# Shaping a minibinder against 7-cyano-7-deazaguanine reductase

A tryptophan on a helix, with lysine, arginine and aspartate nearby, marks the site considered here on the NADPH-dependent 7-cyano-7-deazaguanine reductase of Halorhodospira halophila.

Target sequence: MSTEPSKTLETFENPNPERDYTIRMEIPEFTCLCPKTGQPDFATLNLEYIPERHCVELKSLKLYIWSYRDVGGFHEALTNQILGDLVAATQPRYMKLTAHFNVRGGIWTTVEAEHHGR

Starting binder: GRYRRAREEVARMSPKEKREYEKFAREQARWFRGWIEKDRRNPEKYNDPETMRYLQSMYREALWQIRLARGEV

This is the structural model for those sequences.
Amino acid sequence: MSTEPSKTLETFENPNPERDYTIRMEIPEFTCLCPKTGQPDFATLNLEYIPERHCVELKSLKLYIWSYRDVGGFHEALTNQILGDLVAATQPRYMKLTAHFNVRGGIWTTVEAEHHGR
Amino acid sequence: GRYRRAREEVARMSPKEKREYEKFAREQARWFRGWIEKDRRNPEKYNDPETMRYLQSMYREALWQIRLARGEV
């Protein structure tokens, strides 16, 4: 069944390679584990990128994101890991990932990471 | 918003795609219910009401997605 979570990101060829355009995605249900307590942490992810040759396939992205539900880690590390995996898969002209983590201990954390391609 | 976009997405799905959508939603529901049950069994260890409220909200969302895939909403 193709519904199993996976860290593999699938891509397809950019159908409009002749111009720059921005793809924006909101992923409202990112779930991971707090490294200190082991309980779920929740975030909304906003992905913004300008593709070069490859675009991320949405079903694989959904399964990739869900693969973190049992992964513990600091918000800063996870956000940068996700950006890095997406960059490696798509090699975009530009990509920004913003993670809006739900409140924990009275603090709302937003982590923003960018990649500029060459 | 989000519910309207989900309805539009599912409306475009083939029967096979709807079954995969339902299976994924059932796996999410199972995972969130598992944490709700774990928290309830261990109240001295897991006592964050914000986390419980979020788990319950996500569980209800997953149940709604199951019903959507089945044409019940």
């Amino acid at each position: 069944m193709s519904t199993e979570p996976s860290k593999t990101l699938e891509t397809f060829e950019n159908p409009n390679p002749e111009r720059d355009y921005t793809i924006r995605m909101e992923i409202p249900e990112f779930t991971c584990l707090c490294p200190k307590t082991g309980q779920p942490d929740f975030a909304t992810l906003n992905l913004e990128y300008i593709p070069e040759r490859h675009c991320v396939e949405l079903k694989s992205l959904k399964l990739y994101i869900w693969s973190y539900r049992d992964v513990g880690g600091f918000h800063e590390a996870l956000t940068n890991q996700i950006l890095g995996d997406l960059v490696a898969a798509t090699q975009p002209r530009y990509m920004k990932l913003t993670a809006h983590f739900n409140v924990r201990g009275g603090i709302w954390t937003t982590v923003e990471a960018e990649h500029h391609g060459r | 918003g989000r519910y309207r976009r989900a309805r539009e997405e599912v409306a475009r799905m083939s029967p096979k795609e709807k079954r995969e959508y339902e299976k994924f939603a059932r796996e999410q529901a199972r995972w969130f219910r598992g944490w709700i049950e774990k928290d309830r069994r261990n109240p001295e260890k897991y006592n964050d009401p914000e986390t419980m409220r979020y788990l319950q909200s996500m569980y209800r969302e997953a149940l709604w997605q199951i019903r959507l895939a089945r044409g019940e909403v």

That tryptophan is target W66, which faces helix 2 of the 73-residue binder. Binder helix 3 lies against target E29, F42, N102 and R104. All structures here are computer models, and every effect on binding is predicted from them rather than measured. Each mutant is made from and compared with the current lead, initially the starting binder, and replacements are always in the binder.

## 1. E27D and Y54Q

Binder E27, on helix 2, sits near the like-charged target E4, while Y54 on helix 3 rests against target F42 and N102. Replacing both gives a large predicted gain, and this mutant becomes the current lead.

D27 hydrogen-bonds to target W66, Q54 keeps the tyrosine's partners, and binder K23 gains a salt bridge to target E4. Relief of repulsion plausibly helps, though this mutant cannot separate the two replacements.

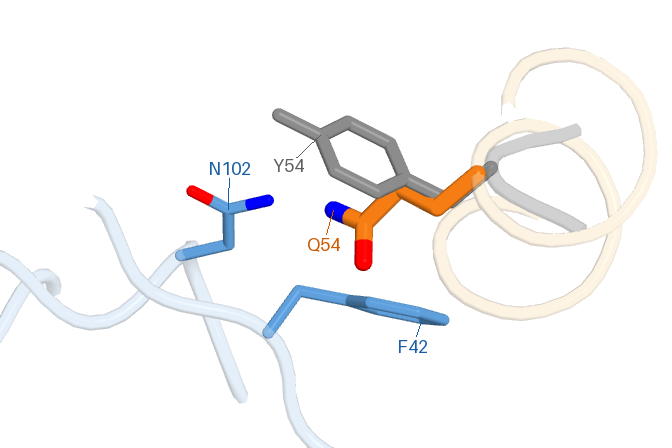
Y54Q beside target F42 and N102, with the old side chain gray, the new one orange and target residues blue. In every panel, a dashed line is a polar contact in that particular model; the discussion ignores those that don't recur across predictions.

## 2. K23E

On binder helix 2, K23 hydrogen-bonds to target T3 and pairs with target E4. The calculation is indifferent to reversing its charge, so the lead stays.

E23 loses the salt bridge but keeps the hydrogen bond, suggesting that the charge pair is dispensable.

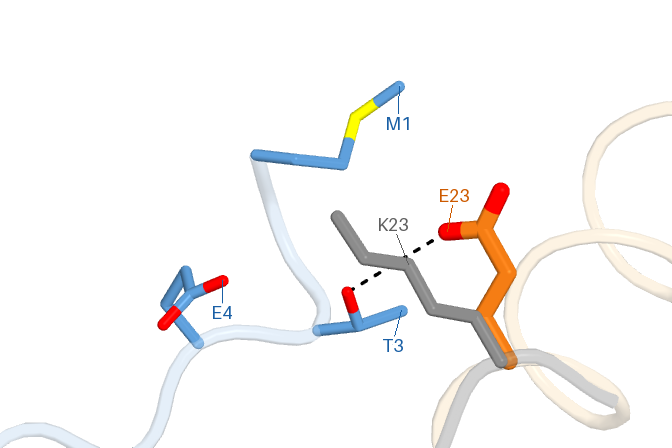
K23E with target M1, T3 and E4.

## 3. Q28K

Binder Q28, also on helix 2, lies against target W66. With lysine here, predicted binding is about the same, and the lead is unchanged.

K28 keeps that contact and adds a salt bridge to target E29. Binder E50 and T51 lose contacts with target V103 and R104, which may offset it.

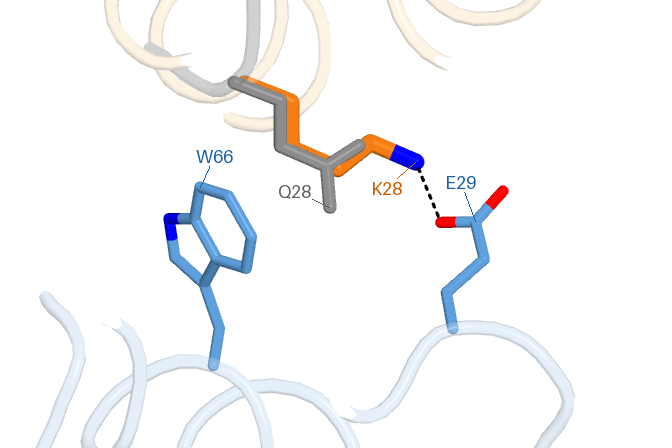
Q28K with target E29 and W66.

## 4. K23E and E61F

This mutant replaces binder K23, the partner of target T3 and E4, and binder E61, a helix 3 acid close to target E29. The pair is strongly disfavored by the calculation and is dropped.

F61 rests on target E29, but binder D27, W31 and F32 all lose contacts with target W66. That disturbance may explain the loss, which K23E alone did not produce.

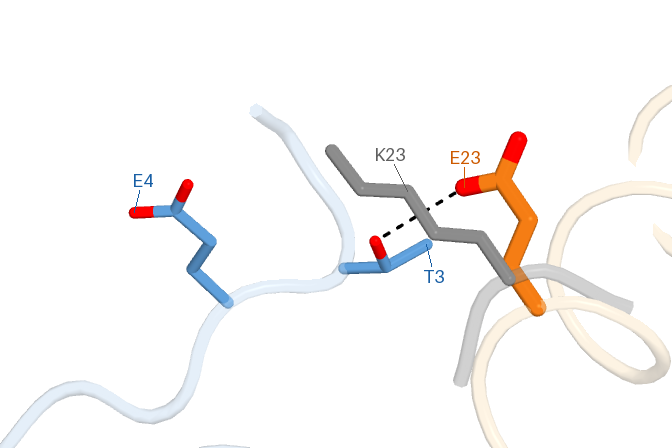
K23E with target T3 and E4.

## 5. K23E, Q28K and M58S

Binder K23 engages target T3 and E4, binder Q28 meets target W66, and binder M58 on helix 3 covers target E29 and F42. Changing all three yields a slight predicted gain, and all are carried forward.

E23 hydrogen-bonds to target T3, K28 pairs with target E29, and S58 only grazes the methionine's partners. The first two replacements were neutral singly, so either the serine or the combination may be responsible.

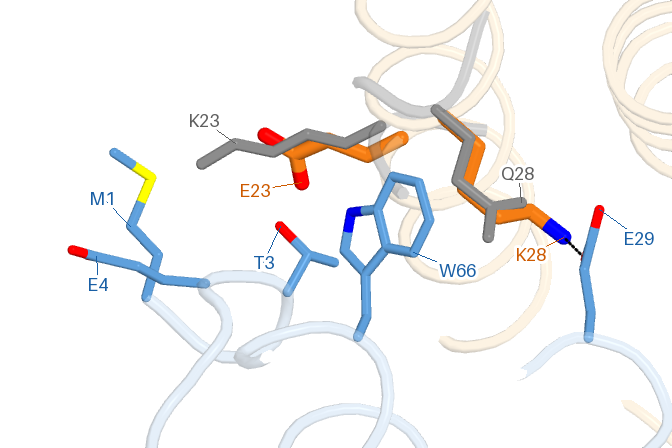
K23E and Q28K with target M1, T3, E4, E29 and W66.

## 6. S58Y

Binder S58 scarcely reaches target E29 and F42. A tyrosine in its place is computed to be neutral, so serine remains.

Y58 lies against both residues and hydrogen-bonds to the backbone of target P28, while binder L55 leaves target P40. Filling this space appears to bring no net benefit.

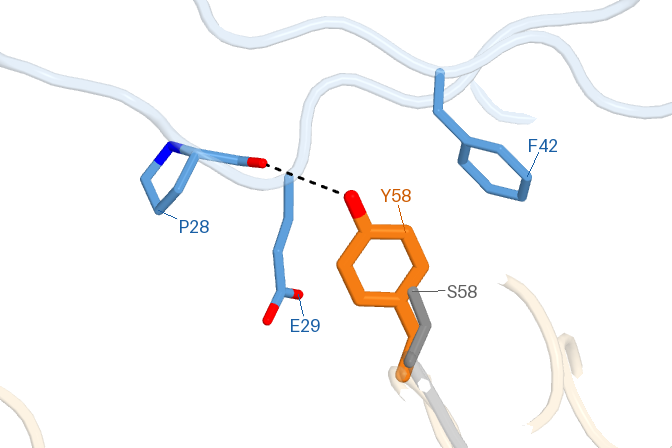
S58Y with target P28, E29 and F42.

## 7. E61F

In the current lead, binder E61 has no lasting contact with the target. The phenylalanine mutant is slightly more likely to bind, by the model, and takes the lead.

F61 leans on target E29, and R5 on binder helix 1 gains a salt bridge to target E26. Removing an acid near an acidic surface may help. The contrast with mutant 4 suggests that the effect depends on the surrounding sequence.

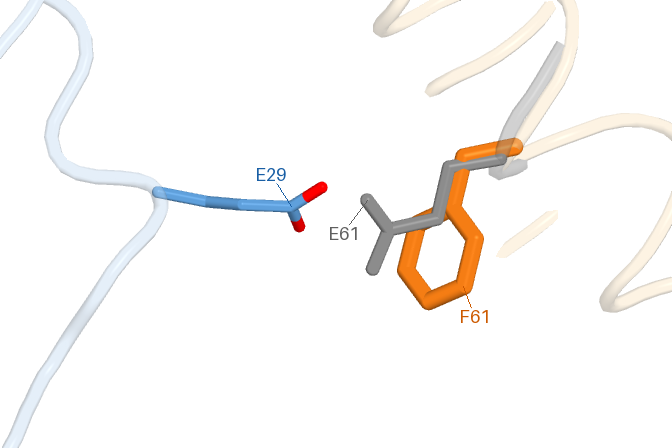
E61F with target E29.

## 8. K28M and F32L

Binder K28 and F32 both touch target W66 from helix 2, and the lysine also pairs with target E29. Replacing them brings a large predicted loss, and neither change is kept.

M28 still meets target W66 but cannot form the salt bridge, and L32 makes no consistent contact. The missing charge, the missing ring or both could be responsible.

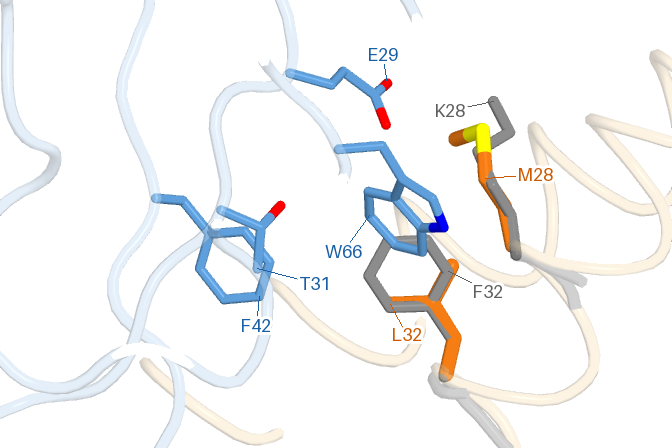
K28M and F32L with target E29, T31, F42 and W66.

## 9. K45H

Binder K45 lies in a loop and just brushes target T37. Histidine leaves the prediction essentially level and is not adopted.

H45 makes a backbone hydrogen bond with target Q39, while binder W35 slips off target G38 and Q39, perhaps an even exchange.

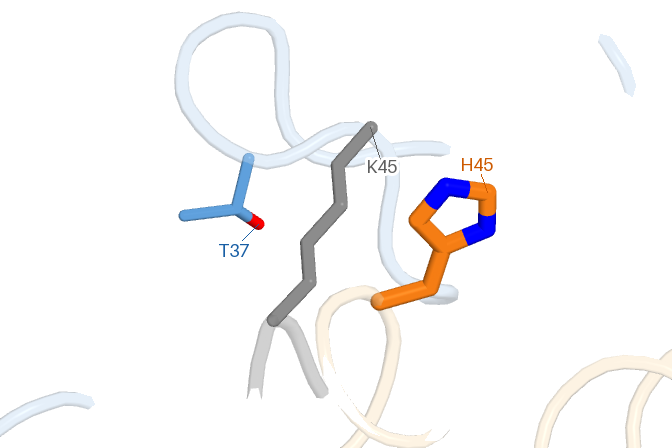
K45H with target T37.

## 10. W31R

From helix 2, binder W31 spreads across target T31, L33, P40, W66 and R69 and hydrogen-bonds to target D70. Arginine here is computed to be highly unfavorable, so tryptophan stays.

R31 keeps contact with target W66 and forms a salt bridge to target D70, but it puts positive charge beside target R69 and leaves the strand residues. An ion pair probably cannot make up for the broad packing of an aromatic ring.

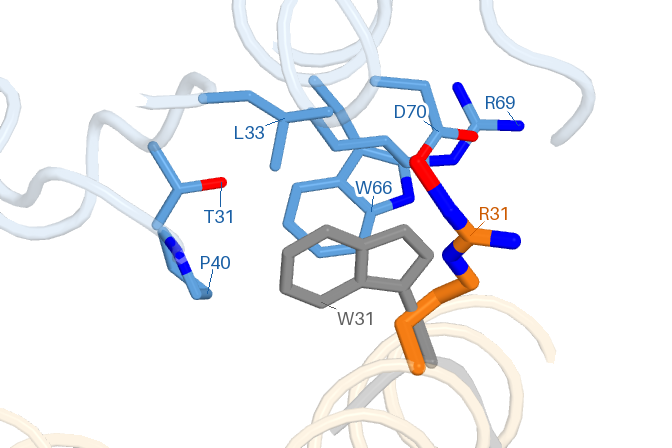
W31R with target T31, L33, P40, W66, R69 and D70.

## 11. D27E

Binder D27 hydrogen-bonds to target W66, and this mutant restores the original glutamate. The calculation disfavors the reversal, and the lead holds.

E27 rests on target W66 and pairs with target R69, but the hydrogen bond is gone. Since the charge is unchanged, the shorter aspartate probably places its carboxylate better for the indole NH.

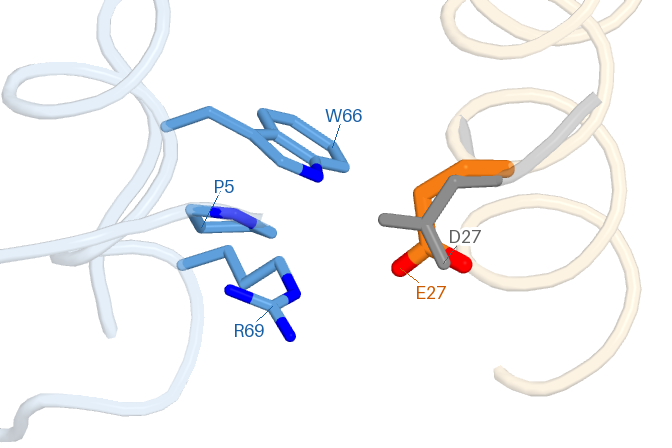
D27E with target P5, W66 and R69.

## 12. D48E

In a binder loop, D48 forms a salt bridge with target R104. Lengthening it produces no clear predicted change, and aspartate is retained.

E48 only skims target Q39, R104 and G105, so the lost bridge seems to contribute little.

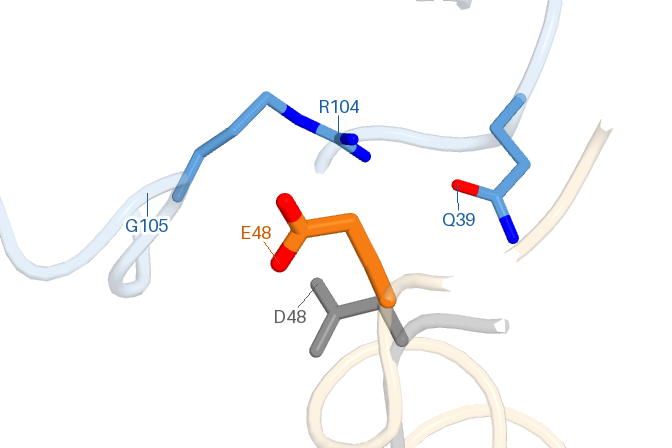
D48E with target Q39, R104 and G105.

## 13. F24W

On binder helix 2, F24 nestles against target K62, L63 and W66. By the model, the tryptophan mutant is less likely to bind, and it is set aside.

W24 retains only target K62. The larger ring probably fits this stretch of the target helix poorly.

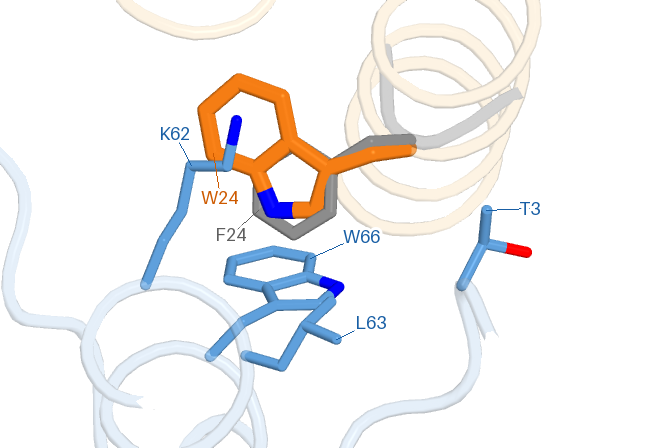
F24W with target T3, K62, L63 and W66.

## 14. Y21E

Binder Y21, on helix 2, makes glancing contact with target K62. Glutamate is neither favored nor disfavored by the calculation, leaving the lead in place.

Binder E21 and E9 both pair with target K62, while binder R5 loses its bridge to target E26. Such pairs often gain little because they compete with water.

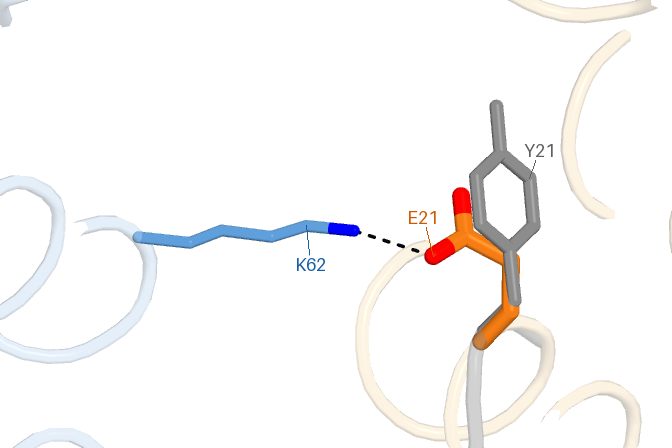
Y21E with target K62.

## 15. E20H and E50L

Binder E20 on helix 2 touches target T3 and pairs with target K59, while binder E50 on helix 3 meets target V103. The double replacement is computed to make little difference and is not kept.

H20 stays against target T3, and L50 hardly reaches target V103. Binder E17 takes over the bridge to target K59, which may compensate.

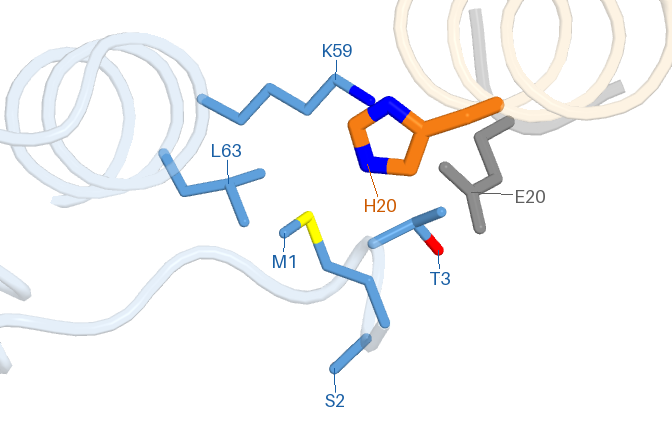
E20H with target M1, S2, T3, K59 and L63.

## 16. D39M

Binder D39, on helix 2, hydrogen-bonds to target Q39. Methionine is favored by the calculation, and this mutant becomes the current lead.

M39 makes only faint contact, while binder D48 now hydrogen-bonds to target Q39. These contacts do not readily explain the gain. Methionine's greater helix propensity is one possibility.

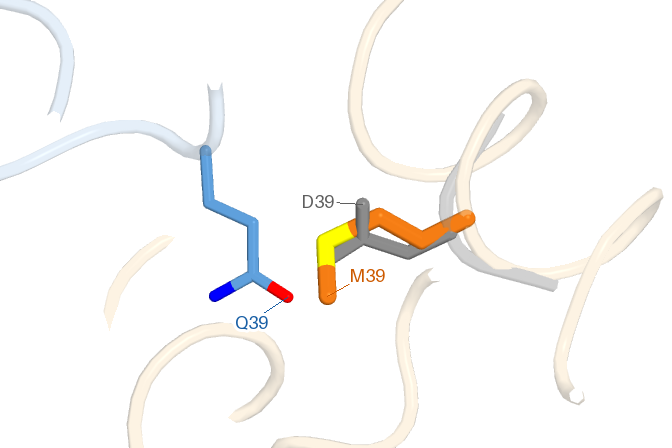
D39M with target Q39.

## 17. R5N, F24Y and W31D

Binder R5 pairs with target E26, binder F24 meets target K62, L63 and W66, and binder W31 spans the patch from target T31 to D70. Together the replacements give a predicted loss and are discarded.

N5 loses regular contact, Y24 leaves target L63, and D31 touches only target W66. Losing the ring at position 31 is a plausible cause, given mutant 10, but the other changes may contribute.

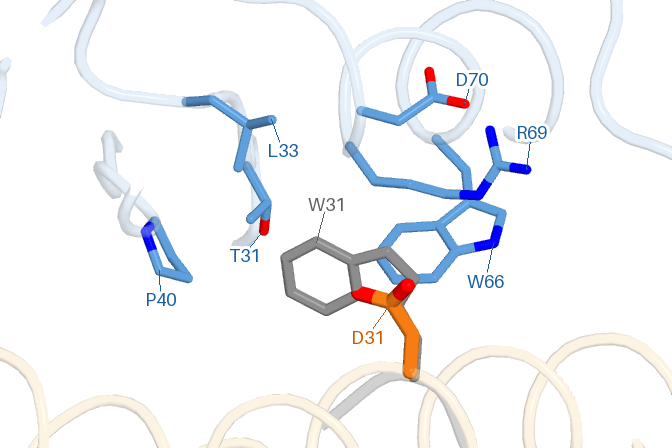
W31D with target T31, L33, P40, W66, R69 and D70.

## 18. E23K, W31Y and T51S

Binder E23 hydrogen-bonds to target T3, binder W31 covers the patch around target W66, and binder T51 on helix 3 contacts target P40 and R104. This mutant is about as likely to bind as the lead, by the model, and does not displace it.

Y31 holds target T31, W66 and R69, hydrogen-bonding to the arginine's backbone. K23 shifts to target M1 and S2, and S51 bonds to target Q39. Another aromatic ring thus appears tolerable at position 31, at least in this combination.

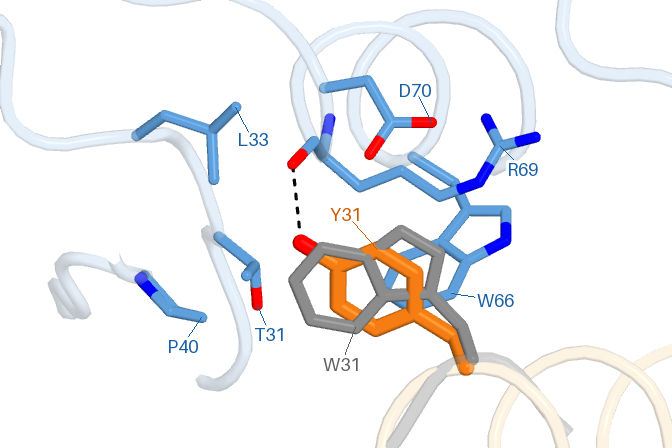
W31Y with target T31, L33, P40, W66, R69 and D70.

## 19. S58M

Binder S58, in marginal contact with target E29, reverts to methionine. The computed effect is negligible, and serine stays.

M58 settles against target F42, but as with tyrosine, the extra packing seems to add little.

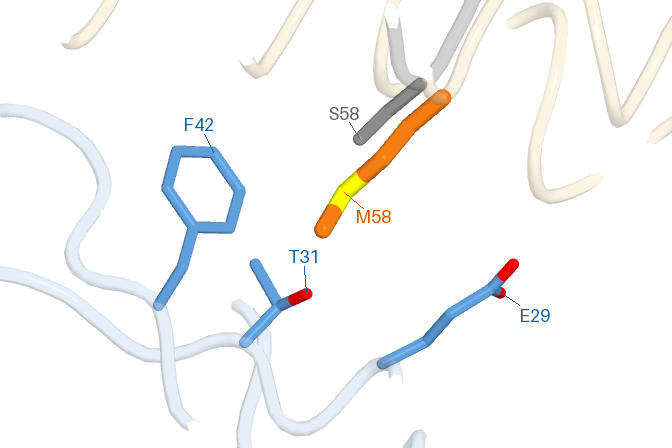
S58M with target E29, T31 and F42.

## What this target wants from a binder

The best design overall is mutant 16, which carries K23E, E27D, Q28K, D39M, Y54Q, M58S and E61F. Its modelled interface is confident, and it shows a large predicted gain over the start.

Final binder: GRYRRAREEVARMSPKEKREYEEFARDKARWFRGWIEKMRRNPEKYNDPETMRQLQSSYRFALWQIRLARGEV

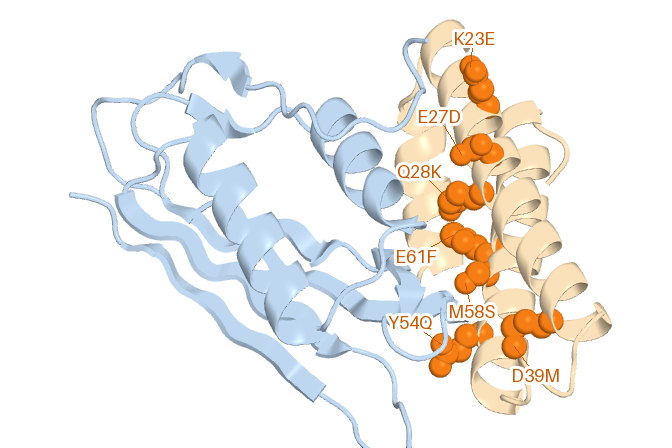
The final complex, with the target pale blue, the binder pale orange and side chains that differ from the start as orange spheres.

The predictions favor a binder helix fitted closely around target W66. Binder position 31 calls for an aromatic ring, with tryptophan reaching from the target helix to the neighboring strands. Position 24 prefers phenylalanine to tryptophan, and position 27 prefers a short, hydrogen-bonding aspartate to glutamate. Binder K28 and F32 are best kept, although they were only removed together. Further along, methionine is favored over aspartate at binder position 39.

Binder W35, Q54 and L55 extend the modelled interface over target P40 and F42, but none was changed alone. Binder positions 21, 23, 45, 48 and 58 tolerate the single replacements tried, while F61 is mildly favorable in one background and part of a large loss in another.

The predictions argue against a charged side chain at binder position 31, extra bulk at 24, extra length at 27, and combinations that loosen the contacts around target W66. An added salt bridge is not by itself a predicted improvement.